# Substitutions in a minibinder against an Aphanomyces PH domain-containing protein

The target is a PH domain-containing protein from Aphanomyces.

Target sequence: MNVVHGIDITPLEGWMTKYKSKGKFFGTSNKRWFKVNVATDDNASHIQRLTLSYFKSKKATEVRGWIYLEDVTEISNKADVIEIVSPTRTLRLKGETVAEHRMWLESLRQLCFPQQPSPPRESAKQST

Starting minibinder: QMYLSYNEYMYRALRRVLRYLRRYRESGGKAAASGADDDDDESAEQSYRRAVRMARRLLRRLQQ

All structures here are computed, and every statement about binding comes from a prediction, not a measurement.

## Mutant 1: M2->L, Y9->L, D37->S

In the starting design, the first parent, M2 grazes target Q115 and Q116, and Y9 in helix 1 rests on target F113. Loop residue D37 forms salt bridges with target K18, R64 and R89 and a hydrogen bond with Y54.

The mutant is predicted to bind much more weakly. L9 leaves the target, and S37 only brushes target R89. Serine cannot offset that cluster of positive charge, although the lost aromatic contact may matter too.

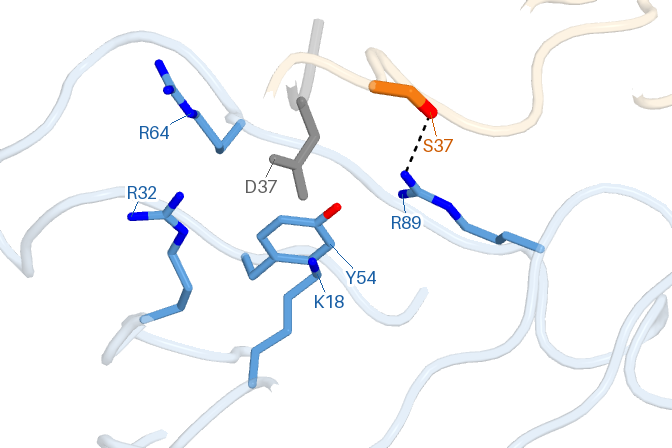
D37->S, with the old side chain gray, the new one orange, and target K18, R32, Y54, R64 and R89 blue. Throughout, dashed lines are the polar contacts of just the one model drawn; some don't hold up in repeat predictions, and the text doesn't count them.

## Mutant 2: L4->K, Y20->H, D37->S

Serine again replaces the salt-bridging D37, now alongside changes to L4, which lies against target Q115, and Y20 in helix 1, which covers target P87 and T88.

Computed binding goes down sharply, and the binder cannot be placed reliably. D37->S is a suspect common to both mutants, but neither tests it alone.

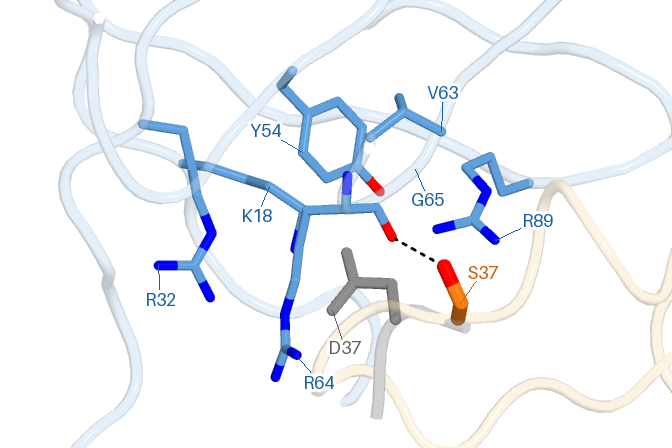
D37->S among target K18, R32, Y54, R64 and R89.

## Mutant 3: M2->F, D41->H, R50->E

M2 is at the fringe of the interface, and loop residue D41 pairs with target K24. From helix 2, R50 hydrogen-bonds to target T90 and the S86 backbone.

The combination is predicted to be neutral and is not kept. F2 and H41 find no lasting partner, and E50 just reaches target P87. The original contacts of D41 and R50 therefore look dispensable here.

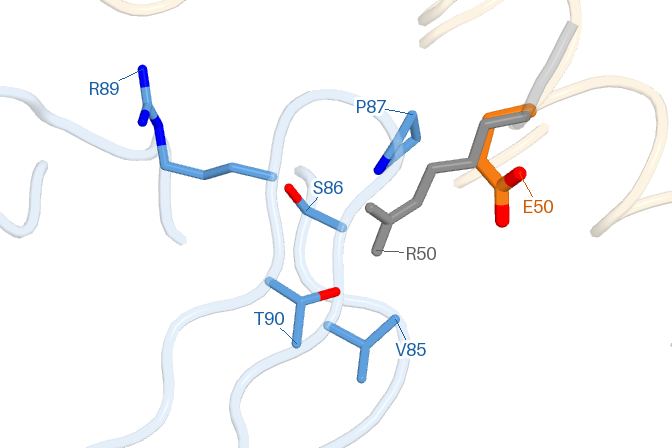
R50->E beside target S86, P87, R89 and T90.

## Mutant 4: Y20->F

This substitution removes only the hydroxyl from the ring lying over target P87 and T88.

It is expected to enhance affinity, and the mutant becomes the parent. F20 keeps both contacts, while binder R19 lets go of target E70. Proline and the threonine methyl offer a nonpolar surface that plausibly suits a ring with no hydroxyl to desolvate, though no new contact explains the gain.

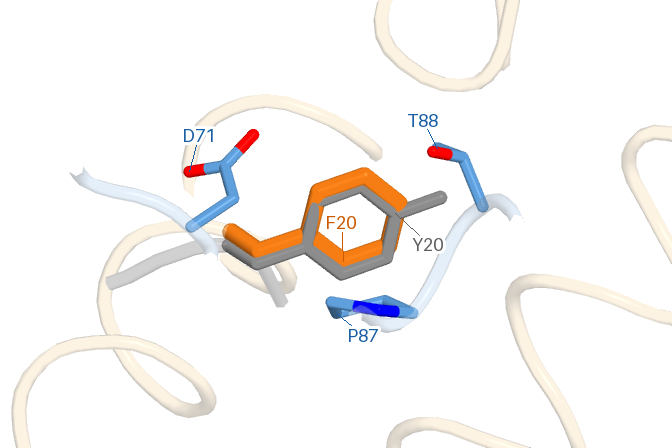
Y20->F with target D71, P87 and T88.

## Mutant 5: R50->K

In the new parent, R50 hydrogen-bonds to the backbone of target S86 and leans against target R89.

Computed binding is essentially unchanged, so arginine stays. K50 retains the backbone bond, lies along target P87 and hydrogen-bonds to target T90. Either long, basic side chain seems to fit this loop.

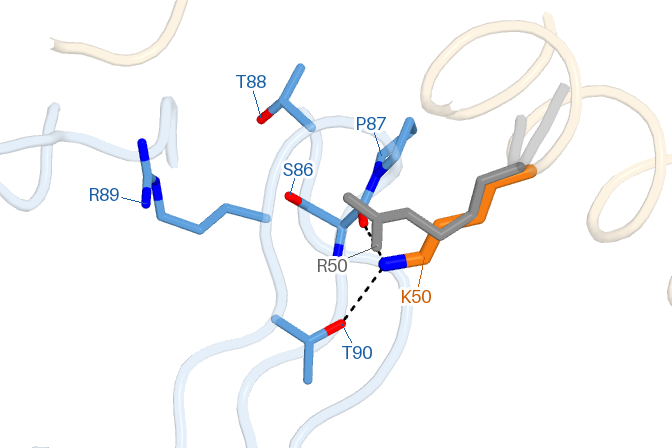
R50->K next to target S86, P87, R89 and T90.

## Mutant 6: L21->I

L21 sits in helix 1 and has no persistent contact with the target.

The mutant is expected to be a weaker binder. I21 also stays clear of the target, while binder D39 loses its salt bridge to target K18. Local contacts offer no explanation; perhaps a beta-branched side chain disturbs the helix or the binder's own packing.

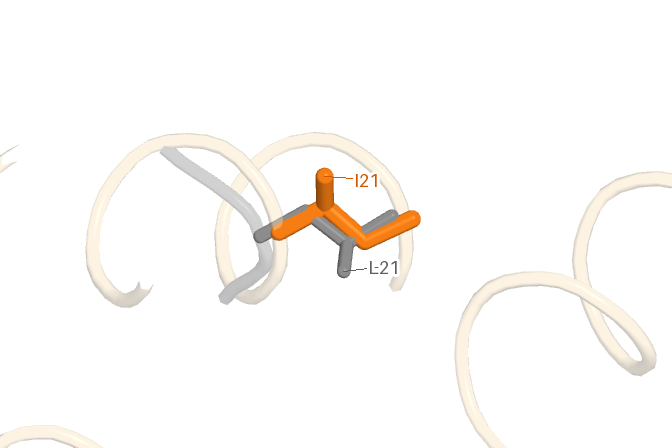
L21->I, with no target residue near enough to draw.

## Mutant 7: A32->P, S47->A, R50->K

Loop residue A32 skims target T88, S47 in helix 2 skims target P87 and T88, and R50 bonds to the target S86 backbone.

Together these are predicted to be strongly deleterious. P32 meets target Y68 and A47 meets target T88, but the backbone bond from binder S34 to target W66 disappears, as does the salt bridge from binder D38 to target R64. Since R50->K alone is neutral, a proline-constrained loop is a plausible cause, with S47->A not excluded.

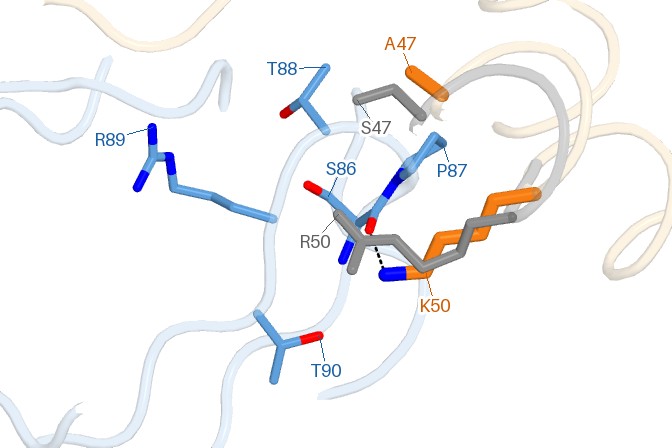
R50->K and S47->A beside target S86, P87, T88 and T90.

## Mutant 8: F20->L, A31->I, D40->I

F20 covers target P87 and T88. In the binder's long loop, A31 lightly contacts target T88, and D40 hydrogen-bonds to target S21.

The substitutions are expected to reduce affinity greatly, and no dependable arrangement of the complex emerges. Losing the flat ring or adding branched hydrophobes to a polar loop could each be responsible.

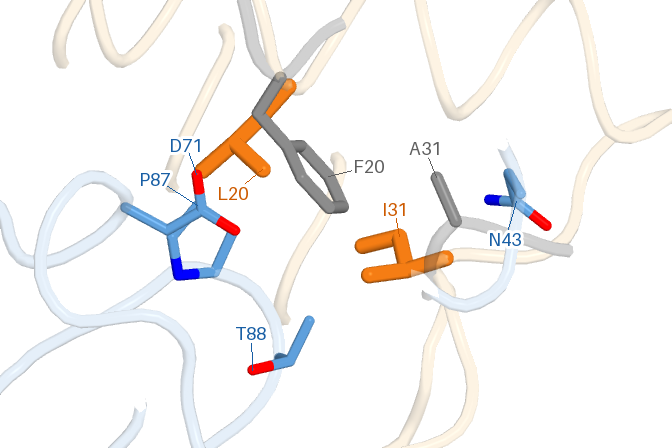
F20->L and A31->I with target N43, D71, P87 and T88.

## Mutant 9: N7->R, R16->K, R50->K

In helix 1, N7 has no regular target partner, while R16 lies against target E70 and F113 and hydrogen-bonds to the backbones of V72 and C112. R50 bonds to the target S86 backbone.

This mutant is predicted to bind more tightly, and all three substitutions pass into the parent. K16 bonds to the backbones of target L69, E70, V72 and C112, and binder R23 gains a salt bridge to target E70. R7 stays off the target, and K50 behaves as in mutant 5.

Lysine's compact ammonium group probably fits this pocket of carbonyls better than a flat guanidinium does, but R16->K is never tested alone.

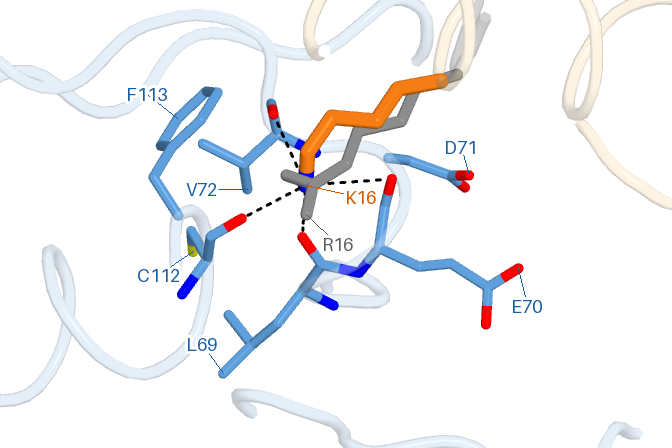
R16->K amid target L69, E70, V72, C112 and F113.

## Mutant 10: L4->D, K16->Q, A32->V

L4 rests against target Q115, K16 occupies the carbonyl pocket, and A32 grazes target T88.

Computed binding goes down steeply, leaving the docking too uncertain to read contacts from. Glutamine can donate hydrogen bonds but lacks the charge that attracts carbonyl oxygens, which may account for part of the loss.

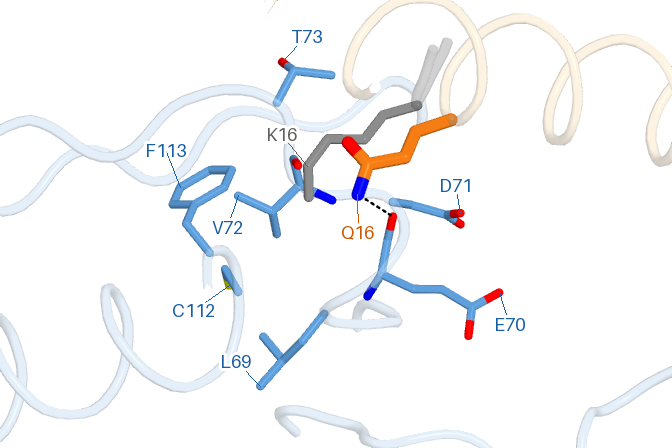
K16->Q with target L69, E70, V72, C112 and F113.

## Mutant 11: Y9->R

The ring of Y9 lies against target F113, and the residue also hydrogen-bonds to target Q115.

Arginine here is predicted to be deleterious. R9 holds neither contact. As a lone substitution, it supports a role for tyrosine, probably through aromatic packing that a flexible, charged chain replaces poorly.

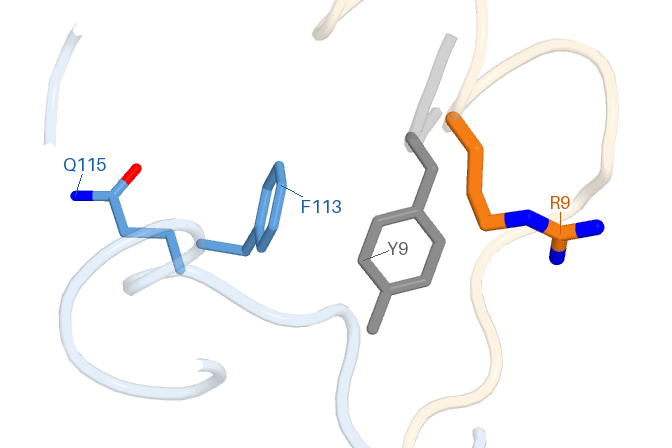
Y9->R beside target F113 and Q115.

## Mutant 12: A13->P, K30->V, A32->V

A13 in helix 1 sits against target T73. In the loop, K30 contacts target N43 and bonds to it through its backbone, while A32 skims target T88.

The result is expected to be a much weaker binder. P13 still meets target T73, but V30 nearly loses target N43, and binder Y9 comes off target F113. Proline lacks the amide hydrogen a helix needs, so distortion of helix 1 is a reasonable guess, though the valines may contribute.

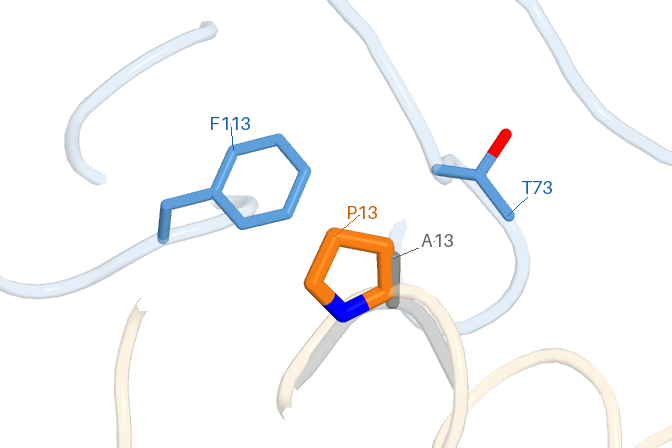
A13->P near target T73 and F113.

## Mutant 13: E42->L

Loop residue E42 makes only glancing contact with target P87 and T88.

The substitution is predicted to be neutral, and the parent stands. L42 is just as peripheral, so it probably buries little surface. Binder D38 and D39 lose salt bridges while D41 gains one with target R89, suggesting some freedom in how these acids pair up.

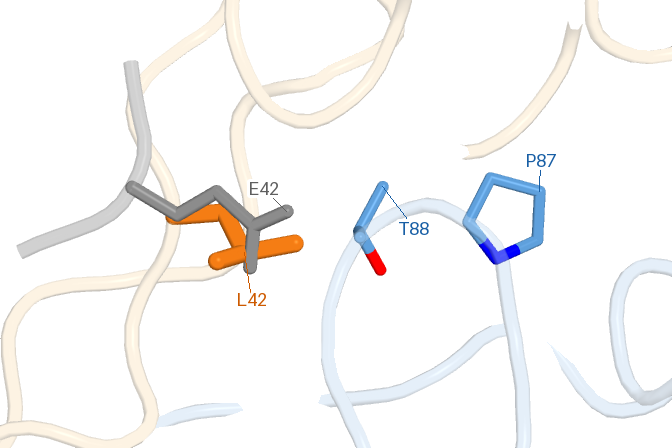
E42->L with target P87 and T88.

## Mutant 14: D39->S, S47->E, M54->F

D39 pairs with target K18 and lies against target K20. On helix 2, S47 contacts target T88, and M54 contacts target S86 and P87.

The mutant is predicted to bind far more weakly, with no trustworthy binding position. Larger side chains may crowd helix 2 away from the target loop while the binder also sheds a negative charge, but these effects cannot be separated.

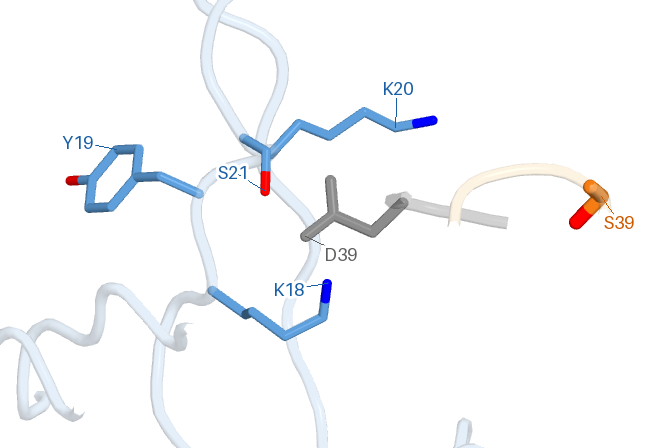
D39->S, overlaid on the parent's pose, with target K18, Y19, K20 and S21.

## Mutant 15: R12->F, A13->L, S34->L

In helix 1, R12 lies on target F113 and bonds to the P114 backbone, while A13 meets target T73. Loop residue S34 pairs backbones with target W66 and hydrogen-bonds to target R89.

These changes are expected to reduce affinity substantially. F12 and L13 both reach target F113, but L34 loses the serine's hydrogen bonds, and binder K16 loses its bond to target L69. Extra hydrophobic contact apparently does not repay the lost polar interactions.

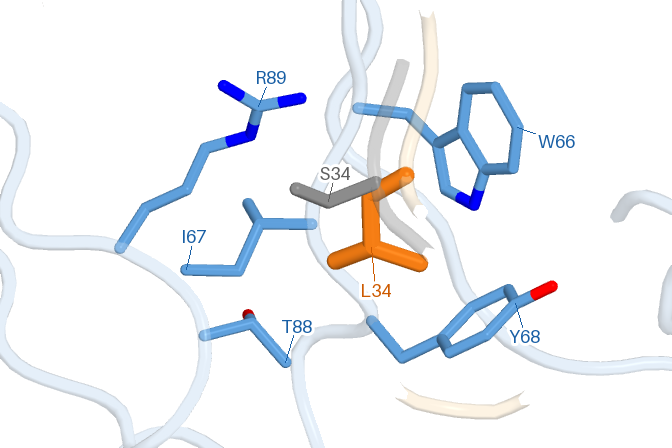
S34->L among target W66, Y68, T88 and R89.

## Mutant 16: G35->M

G35 lies between binder S34 and A36, which both bond to the backbone of a target strand. It lightly contacts target R64, G65, W66 and R89.

Computed binding goes down by a wide margin. M35 rests on target W66 and its backbone bonds to target R89, but binder S34 loses its backbone bonds to both. Glycine's small size or backbone freedom probably lets the loop align with the strand.

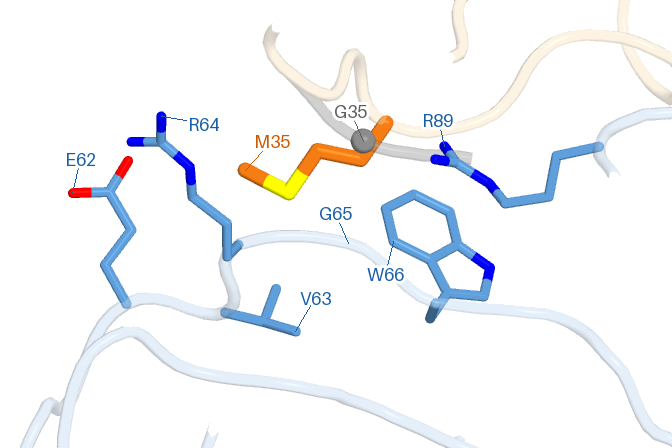
G35->M alongside target R64, G65, W66 and R89.

## Mutant 17: F20->L, S34->D, A36->L

F20 covers target P87 and T88, while S34 and A36 pair backbones with target W66 and R64, respectively.

The set is predicted to be highly deleterious, and the binder's placement becomes uncertain. F20->L recurs from mutant 8, but again in company, so disturbed strand pairing is as plausible as the missing ring.

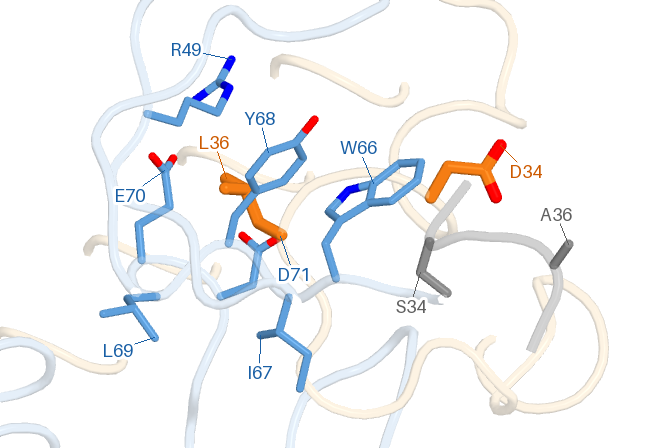
S34->D and A36->L, overlaid on the parent's pose, with target R49, W66, Y68 and E70.

## Mutant 18: V17->A, G35->S, D37->A

V17 in helix 1 brushes target T73, and G35 runs beside the target strand. D37 forms salt bridges with target K18 and R89 and bonds to target Y54 and the R64 backbone.

The mutant is predicted to bind more weakly. A17 and S35 remain marginal contacts, and A37 only grazes target R64. Binder D38 and D41 pick up target K18 and R89, respectively, which may cushion the loss.

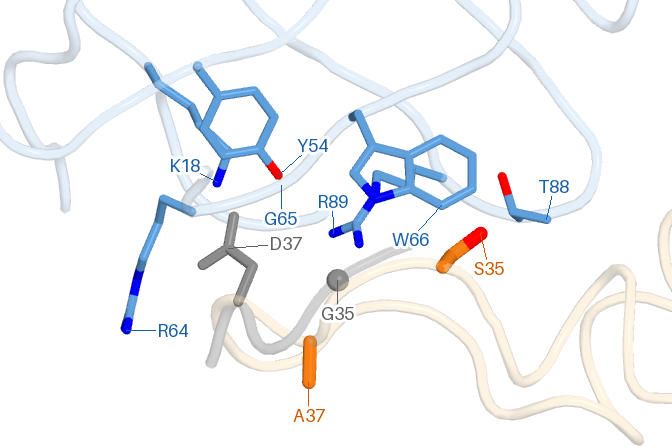
D37->A and G35->S with target K18, Y54, R64, W66 and R89.

## The final design and what the predictions favor

The best design is mutant 9, carrying N7->R, R16->K, Y20->F and R50->K. It is predicted to bind much more tightly than the start, with a confidently modelled interface.

Final sequence: QMYLSYREYMYRALRKVLRFLRRYRESGGKAAASGADDDDDESAEQSYRKAVRMARRLLRRLQQ

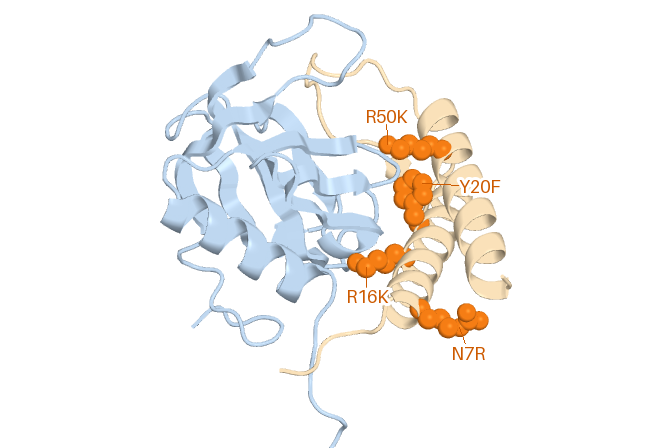
The final complex, with the target pale blue, the binder pale orange and side chains that differ from the start as orange spheres.

On binder helix 1, the predictions favor tyrosine at position 9 against target F113 and phenylalanine at 20 over target P87 and T88, both supported by single substitutions. Less directly, they favor lysine at 16 among the target's backbone carbonyls, with R12 and a small residue at 13 retained nearby.

In the binder loop, they favor small residues, S34, G35 and A36, running along the target strand at R64 to W66. An acidic stretch should follow, with D37 facing target K18, Y54 and R89. Binder positions 42 and 50 appear more forgiving.

The predictions argue against bulk at binder position 35 and isoleucine at 21. On the weaker evidence of combined substitutions, they also discourage removing the charge at 16 or 37, placing proline at 13 or 32, and enlarging 34, 36, 47 or 54. A new hydrophobic contact appears to be a poor trade when it costs the loop its backbone hydrogen bonds to the target.